Biochemist: The target is ATP synthase subunit delta from Pseudomonadota: MKKISKAKIAATYANALYQAAVEKNNLERVFSDVRDLLPLVEANPEFAAYMANPLWSDKDKADVLQQVAARAKMDGETLRCLEIVLENRRFAELIQILKAFEHVYYQKKNIVEVEVDSVKPLSAAQDKKLRANLEKSLGRSVVVAYAIKPEILGGLRVRFGSDMIDDTLIHKLNRLEIMMKGE

The starting binder is a nanobody, numbered sequentially along its chain: QVQLQESGGGLVQPGGSLRLSCAASGDTLGIGPMGWYRQAPGHQRELVAVKGRSSSPDYTESVKGRFTISRDNARKMVYLQMNSLKPEDTAVYYCNAEQWLIRGPYLETYYYWGQGTQVTVSS

Predicted complex (target, then binder):
């Protein structure tokens, strides 16, 4: 039997959820659920550990899942995906599955994922200006993830998803770096 | 512990606009919904608007079409744009956040409140 990596398993769940959400015409609701759920799971590492622990009954685990789903007013397709993850004993990989779904969504929507490192948090005005400049330079919508990196000596460090860089993007990145240093 | 700080209240004429801001700080991990409540003198505090991190906002009926809640997750901010203000919108506006903690079989919810910001609509 061929061993499947955790990343490939996560992509499998993510693509299945994406397809089901498209077929039910619920994609935006499912995406919103995933985006709300991911920070909650990250903030609660004991949640995944509890759900993966064989000493707790499947009924108790299902009850916790139902409580979370009810509180979040979760779409039925999102909840069904979580139930399947639980049934297949894959809850330890839940964060990776949710992140894989976000990636599939952005790829299918032609949205560029951008990471921005800065010494200090950007103001709302700086953020708006940066997003507008990125979108103008790339001709595509962006989603920006910010991180504070005190070790950079000034300005901003902008990174694109590794699979999305080509010569056109490299030229646009260079212009953005110049703009950021001038600001 | 989560601290919430509102700003942007004030005195405005009927038909005017105000934009409220709320900054969250402290242990903000697990913060889910954030929103705005208001309390007029002699009345109970009532929901105005609530927004999840990504999910669509909910509004009380009396403000639909006039108020817009928005949220900046990266800066831990929530905003309330109030347009077409009426005297009946006069109240102290409170920022609210729900923090969800999951400990074994238990879902625990903690509610946090700001100190409030006064909005007064009068001619």
């Amino acid at each position: 039997m061929k061993k499947i990596s955790k990343a490939k398993i996560a992509a499998t769940y993510a693509n299945a959820l994406y397809q089901a959400a498209v077929e039910k015409n619920n994609l935006e609701r499912v995406f919103s659920d995933v985006r709300d759920l991911l920070p909650l799971v990250e903030a609660n590492p004991e949640f995944a550990a509890y759900m993966a622990n064989p000493l707790w009954s499947d009924k108790d685990k299902a009850d916790v899942l139902q409580q979370v789903a009810a509180r979040a007013k979760m779409d039925g397709e999102t909840l069904r995906c979580l139930e399947i993850v639980l049934e297949n004993r894959r809850f330890a990989e839940l964060i990776q599955i949710l992140k894989a779904f976000e990636h599939v969504y952005y790829q299918k929507k032609n949205i560029v994922e951008v990471e921005v490192d800065s010494v200090k948090p950007l103001s709302a005005a700086q953020d708006k200006k940066l997003r507008a400049n990125l979108e103008k330079s790339l001709g595509r919508s962006v989603v920006v993830a910010y991180a504070i990196k005190p070790e950079i000596l000034g300005g901003l460090r902008v990174r694109f998803g590794s699979d999305m860089i080509d010569d056109t993007l490299i030229h646009k990145l260079n212009r953005l770096e110049i703009m950021m240093k001038g600001e | 512990q989560v601290q919430l700080q509102e700003s942007g209240g004030g005195l405005v004429q009927p038909g005017g606009s105000l934009r409220l801001s709320c900054a969250a700080s402290g242990d903000t991990l697990g913060i889910g919904p954030m929103g705005w409540y208001r309390q007029a003198p002699g009345h109970q505090r009532e929901l105005v608007a609530v927004k999840g991190r990504s999910s669509s906002p909910d509004y009380t009926e009396s403000v639909k079409g006039r108020f817009t809640i928005s949220r900046d997750n990266a800066r831990k901010m929530v905003y309330l744009q109030m347009n077409s203000l009426k005297p009946e919108d006069t109240a102290v506006y409170y920022c609210n956040a729900e923090q969800w903690l999951i400990r074994g079989p238990y879902l625990e919810t903690y509610y946090y409140w700001g100190q409030g910001t006064q909005v007064t609509v009068s001619s």

Every structure and binding effect we discuss is computed rather than measured.

The first trial is Leu29Val, in the binder's CDR1. What happens?

Structural biologist: It is expected to reduce affinity sharply. Leu29 rests against the target's Ala43, whereas the valine design cannot be placed reliably. The shorter, beta-branched side chain may fail to reach, or may distort the loop. The starting design remains our template, the one we build on.

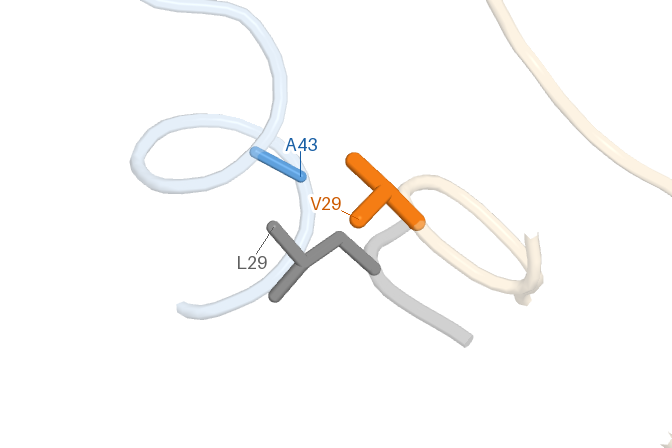
Leu29Val near target Ala43, with the old side chain gray, the new one orange and target residues blue. Only one of the repeated predictions is pictured each time, with dashes for its possible hydrogen bonds; the text goes by what most predictions agree on, which may be fewer bonds.

Biochemist: What about Gly104Ala, in CDR3?

Structural biologist: By the model, that design is far less likely to bind. Gly104 just grazes the target's Tyr50 and Val64, yet with alanine no dependable complex emerges. Perhaps the loop needs a backbone shape that glycine adopts more easily.

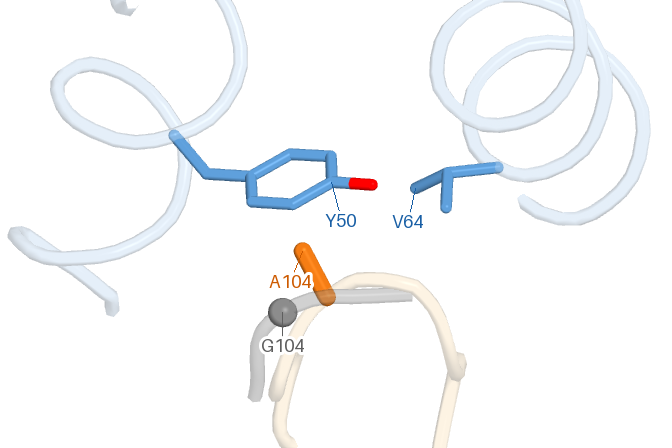
Gly104Ala beside target Tyr50 and Val64.

Biochemist: And its neighbor, Pro105Lys?

Structural biologist: A large reduction in affinity is expected. Pro105 lies against the target's Tyr50, while lysine leaves the binding geometry uncertain. Proline restrains the backbone and sits well on aromatic rings, so a flexible, charged replacement may sacrifice both benefits.

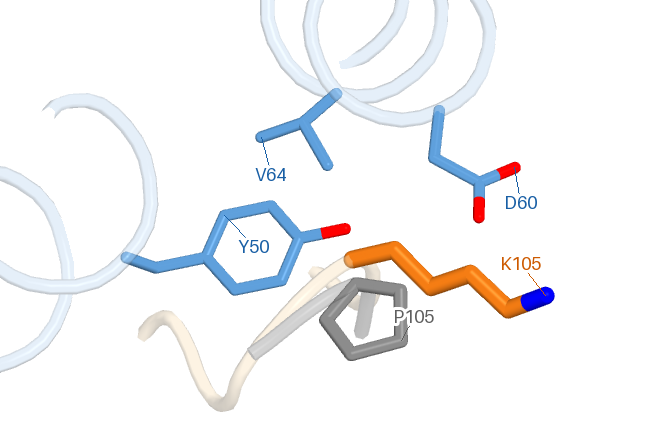
Pro105Lys with target Tyr50, Asp60 and Val64.

Biochemist: How does Ser54Ala, in CDR2, fare?

Structural biologist: This mutation is expected to enhance affinity, and it joins the template. Both residues touch the target's Ser32 and Arg35 and make a backbone hydrogen bond with its Asp36, so the contacts don't explain the gain. Possibly serine's hydroxyl gives up water without finding a partner, a cost alanine avoids.

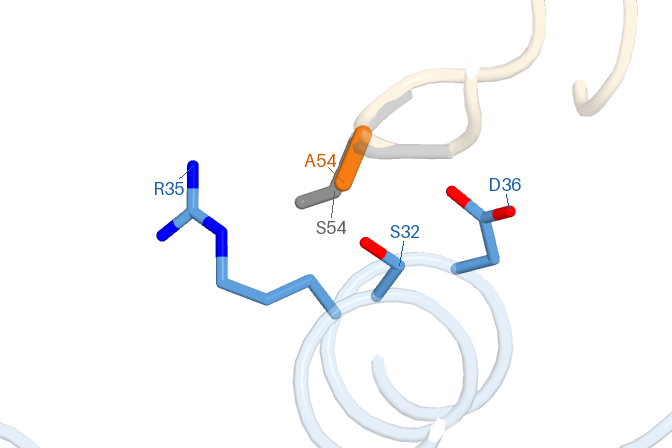
Ser54Ala alongside target Ser32, Arg35 and Asp36.

Biochemist: On that template, what does Thr109Glu do in CDR3?

Structural biologist: It makes binding less likely, by the model, so threonine stays. Thr109 leans on the target's Arg71 and hydrogen-bonds to it. Glutamate keeps the packing and forms a salt bridge instead. But the binder's Glu98 already pairs with that arginine, and more negative charge may not repay the cost of shedding water.

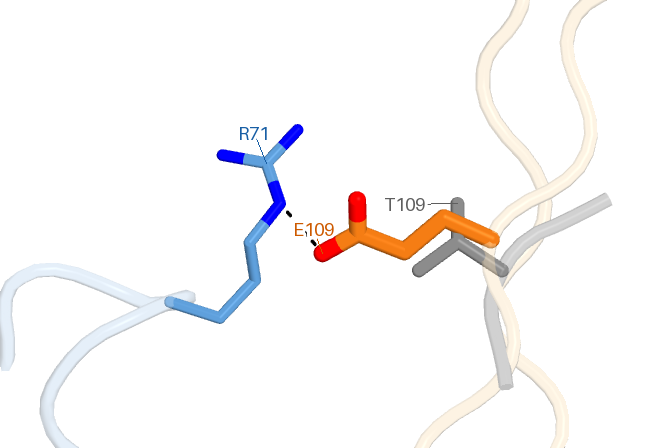
Thr109Glu next to target Arg71.

Biochemist: Back in CDR1, what comes of Leu29Arg?

Structural biologist: Affinity is expected to fall. In the current template, Leu29 contacts the target's Glu42 and Ala43. Arginine trades that packing for a hydrogen bond to Ala43's backbone, and the binder's framework Arg75 stops pressing against target Asp127. Together with the valine result, this suggests that both leucine's shape and its nonpolar character matter.

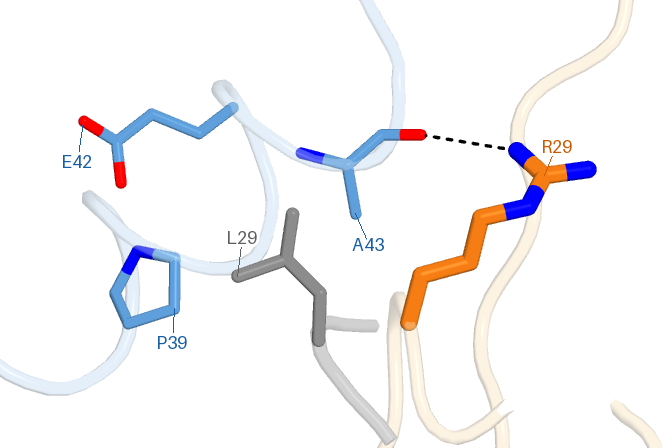
Leu29Arg with target Pro39, Glu42 and Ala43.

Biochemist: And Ser55Asn, in CDR2?

Structural biologist: The model rates it less likely to bind. Ser55 hydrogen-bonds to the target's Asp36. Asparagine does too, adding a backbone hydrogen bond there and packing against target Ser32 and Asp36. Those extra contacts don't account for the decline, though the larger amide may fit awkwardly.

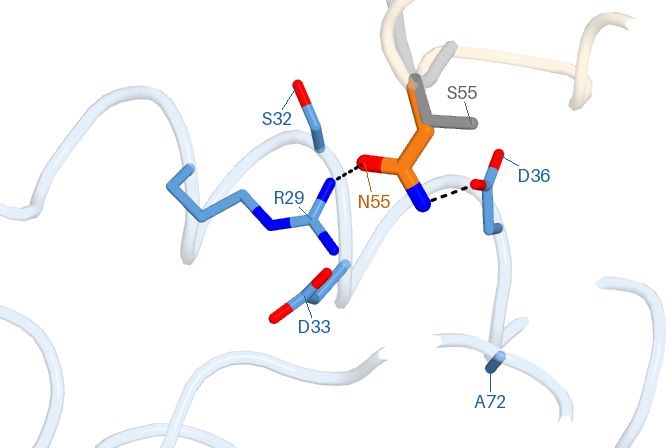
Ser55Asn amid target residues including Ser32, Asp33 and Asp36.

Biochemist: What is the outcome of Thr109Ser, in CDR3?

Structural biologist: Expected affinity is about the same, and the template keeps threonine. Serine preserves the hydrogen bond to the target's Arg71 but loses the packing, so threonine's methyl group seems to add little by itself.

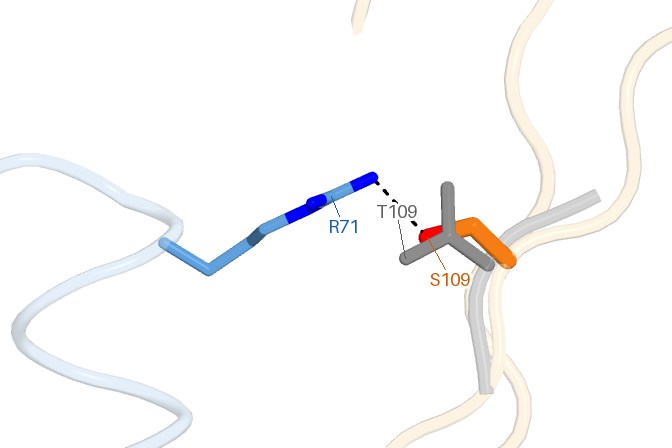
Thr109Ser beside target Arg71.

Biochemist: How about Ala54Ile, in CDR2?

Structural biologist: That is expected to reduce affinity greatly. Ala54 nestles against the target helix bearing Ser32, Arg35 and Asp36, but isoleucine yields no trustworthy arrangement. Since serine and alanine both fit, I infer that there is room only for a small side chain.

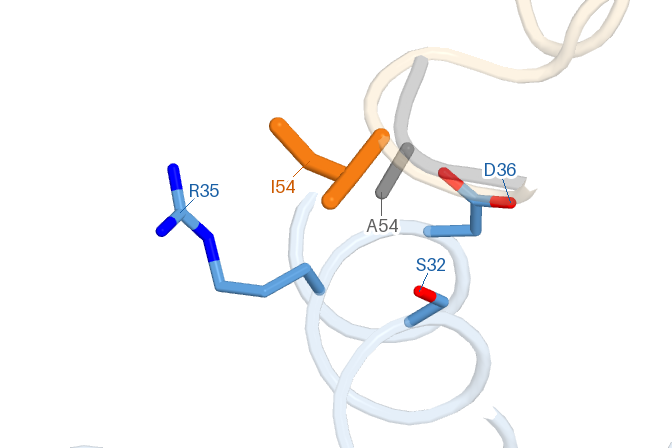
Ala54Ile near target Ser32, Arg35 and Asp36.

Biochemist: What does the trial of Thr109Val, in CDR3, show?

Structural biologist: The design is more likely to bind, by the model, and becomes the template. Valine replaces the hydroxyl with a methyl group, giving up the hydrogen bond to the target's Arg71 while still lying against it. Nearby, the binder's Leu107 gains a backbone hydrogen bond with target Gln67 and contact with target Val68. A nonpolar residue may seat this loop better than threonine, serine or glutamate does.

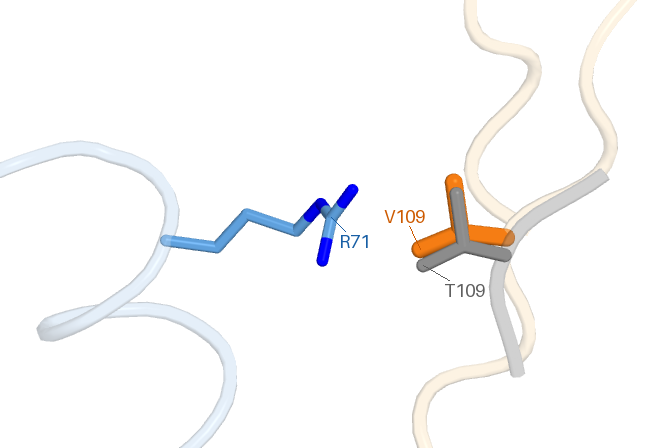
Thr109Val with target Arg71.

Biochemist: And Ser55Gly, in CDR2?

Structural biologist: Expected affinity drops steeply. Serine's side-chain hydrogen bond to the target's Asp36 gives way to a backbone one, and the binder's Arg75 loses both its packing and its salt bridge with target Asp127. Glycine may loosen the loop and shift the framework. Given the asparagine result, a small hydroxyl seems to suit this spot.

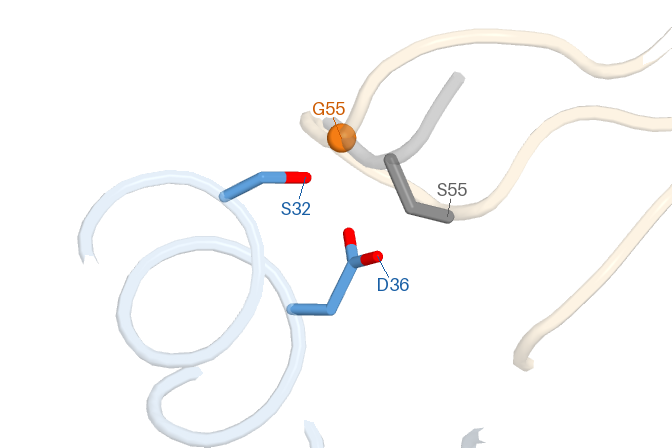
Ser55Gly alongside target Ser32 and Asp36.

Biochemist: What follows from Gly32Gln, in CDR1?

Structural biologist: Enhanced affinity is expected, so the mutation is carried forward. Gly32 has no consistent contact with the target, whereas glutamine reaches its Leu40. The binder's Trp100 also rests on that leucine, and glutamine's methylene groups probably extend this nonpolar patch.

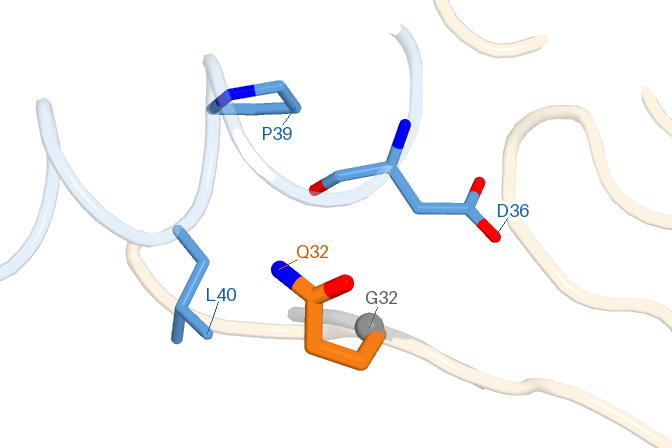
Gly32Gln near target Asp36, Pro39 and Leu40.

Biochemist: How does Tyr106Thr, in CDR3, compare?

Structural biologist: By the model, it is about as likely to bind as the template, which retains tyrosine. Either residue only brushes the target's Val64 and Gln67, suggesting that the aromatic ring contributes little.

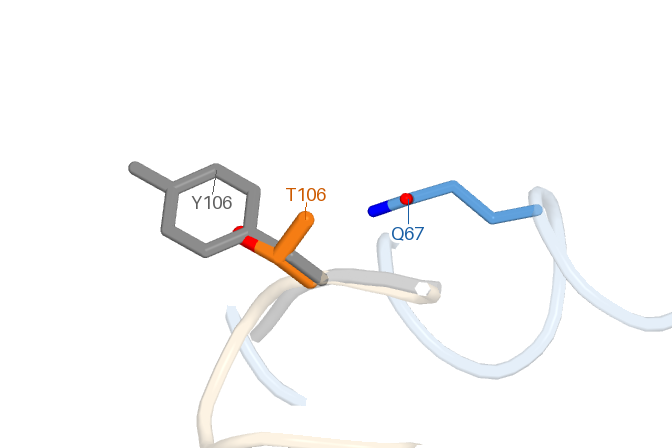
Tyr106Thr next to target Gln67.

Biochemist: And Ile102Trp, in the same loop?

Structural biologist: Binding becomes much less likely, by the model. Ile102 sits against the target's Asn44 and Phe47, with a backbone hydrogen bond to Asn44. Tryptophan keeps all this and also reaches target Val64 and Val68. However, the binder's Pro105 and Leu107 lose their backbone hydrogen bonds with target Gln67, and Leu107 no longer rests against it. The bulky ring may pry that stretch of the loop away.

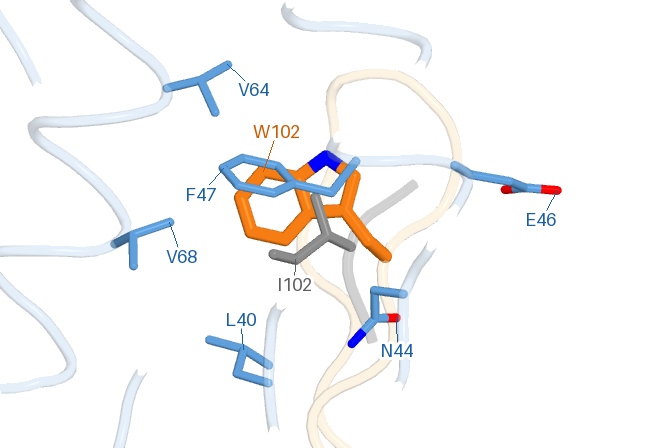
Ile102Trp amid target residues including Asn44, Phe47, Val64 and Val68.

Biochemist: What about Gly52Lys, in CDR2?

Structural biologist: Little change in affinity is expected, and the template keeps glycine. Gly52 scarcely meets the target's Asp36. Lysine reaches out to hydrogen-bond with the backbone of target Ala72, while the binder's Arg75 loses its packing against target Ser123. The gain and loss may cancel.

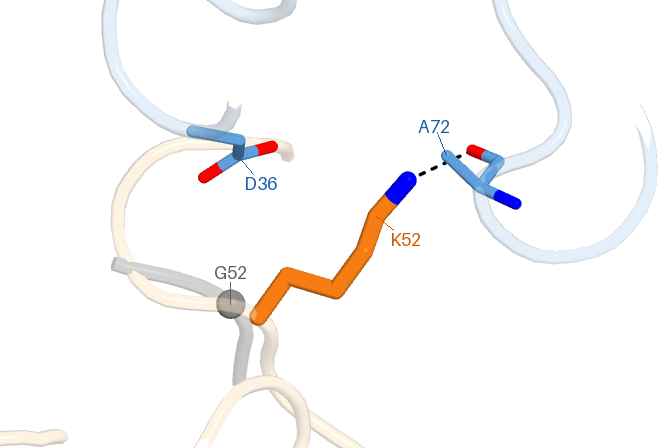
Gly52Lys with target Asp36 and Ala72.

Biochemist: Which design comes out best overall?

Structural biologist: The one carrying Gly32Gln, Ser54Ala and Thr109Val. By the model, it is far more likely to bind than the starting nanobody, and its interface is predicted with confidence.

Its sequence is: QVQLQESGGGLVQPGGSLRLSCAASGDTLGIQPMGWYRQAPGHQRELVAVKGRASSPDYTESVKGRFTISRDNARKMVYLQMNSLKPEDTAVYYCNAEQWLIRGPYLEVYYYWGQGTQVTVSS

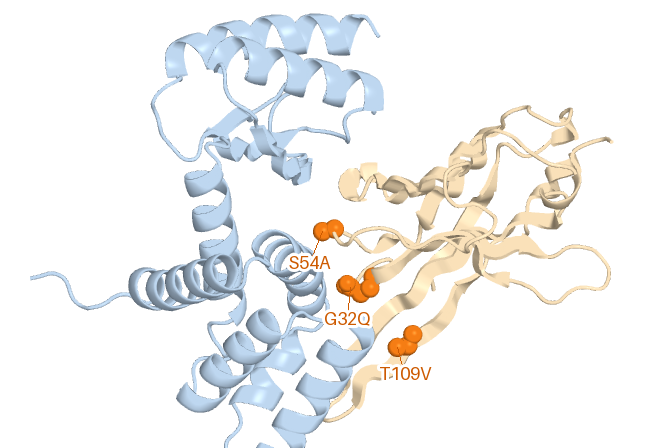
The whole final complex, with the target pale blue, the binder pale orange and the side chains changed by Gly32Gln, Ser54Ala and Thr109Val as orange spheres.

Biochemist: So what does this target want from a binder?

Structural biologist: The predictions favor a CDR3 that lays nonpolar side chains across the target's helices: Trp100 on target Leu40, Arg71 and Ala72, Ile102 on Phe47, Pro105 on Tyr50, and Leu107 on Val68. Backbone hydrogen bonds tie that loop to the target's Asn44 and Gln67. Around target Arg71, the binder's Glu98 and Tyr111 supply polar contacts, while position 109 does best with valine.

Near target Asp36, they favor small binder residues, alanine at 54 and hydrogen-bonding serine at 55. In CDR1, Leu29 and Gln32 cover target Ala43 and Leu40, and framework Arg75 pairs with target Asp127.

They disfavor bulk at binder positions 54 and 102, glutamate at 109, valine or arginine at 29, and glycine or asparagine at 55. Gly104 and Pro105 look best left alone. Added contacts do not guarantee better predicted affinity, especially when others are lost elsewhere.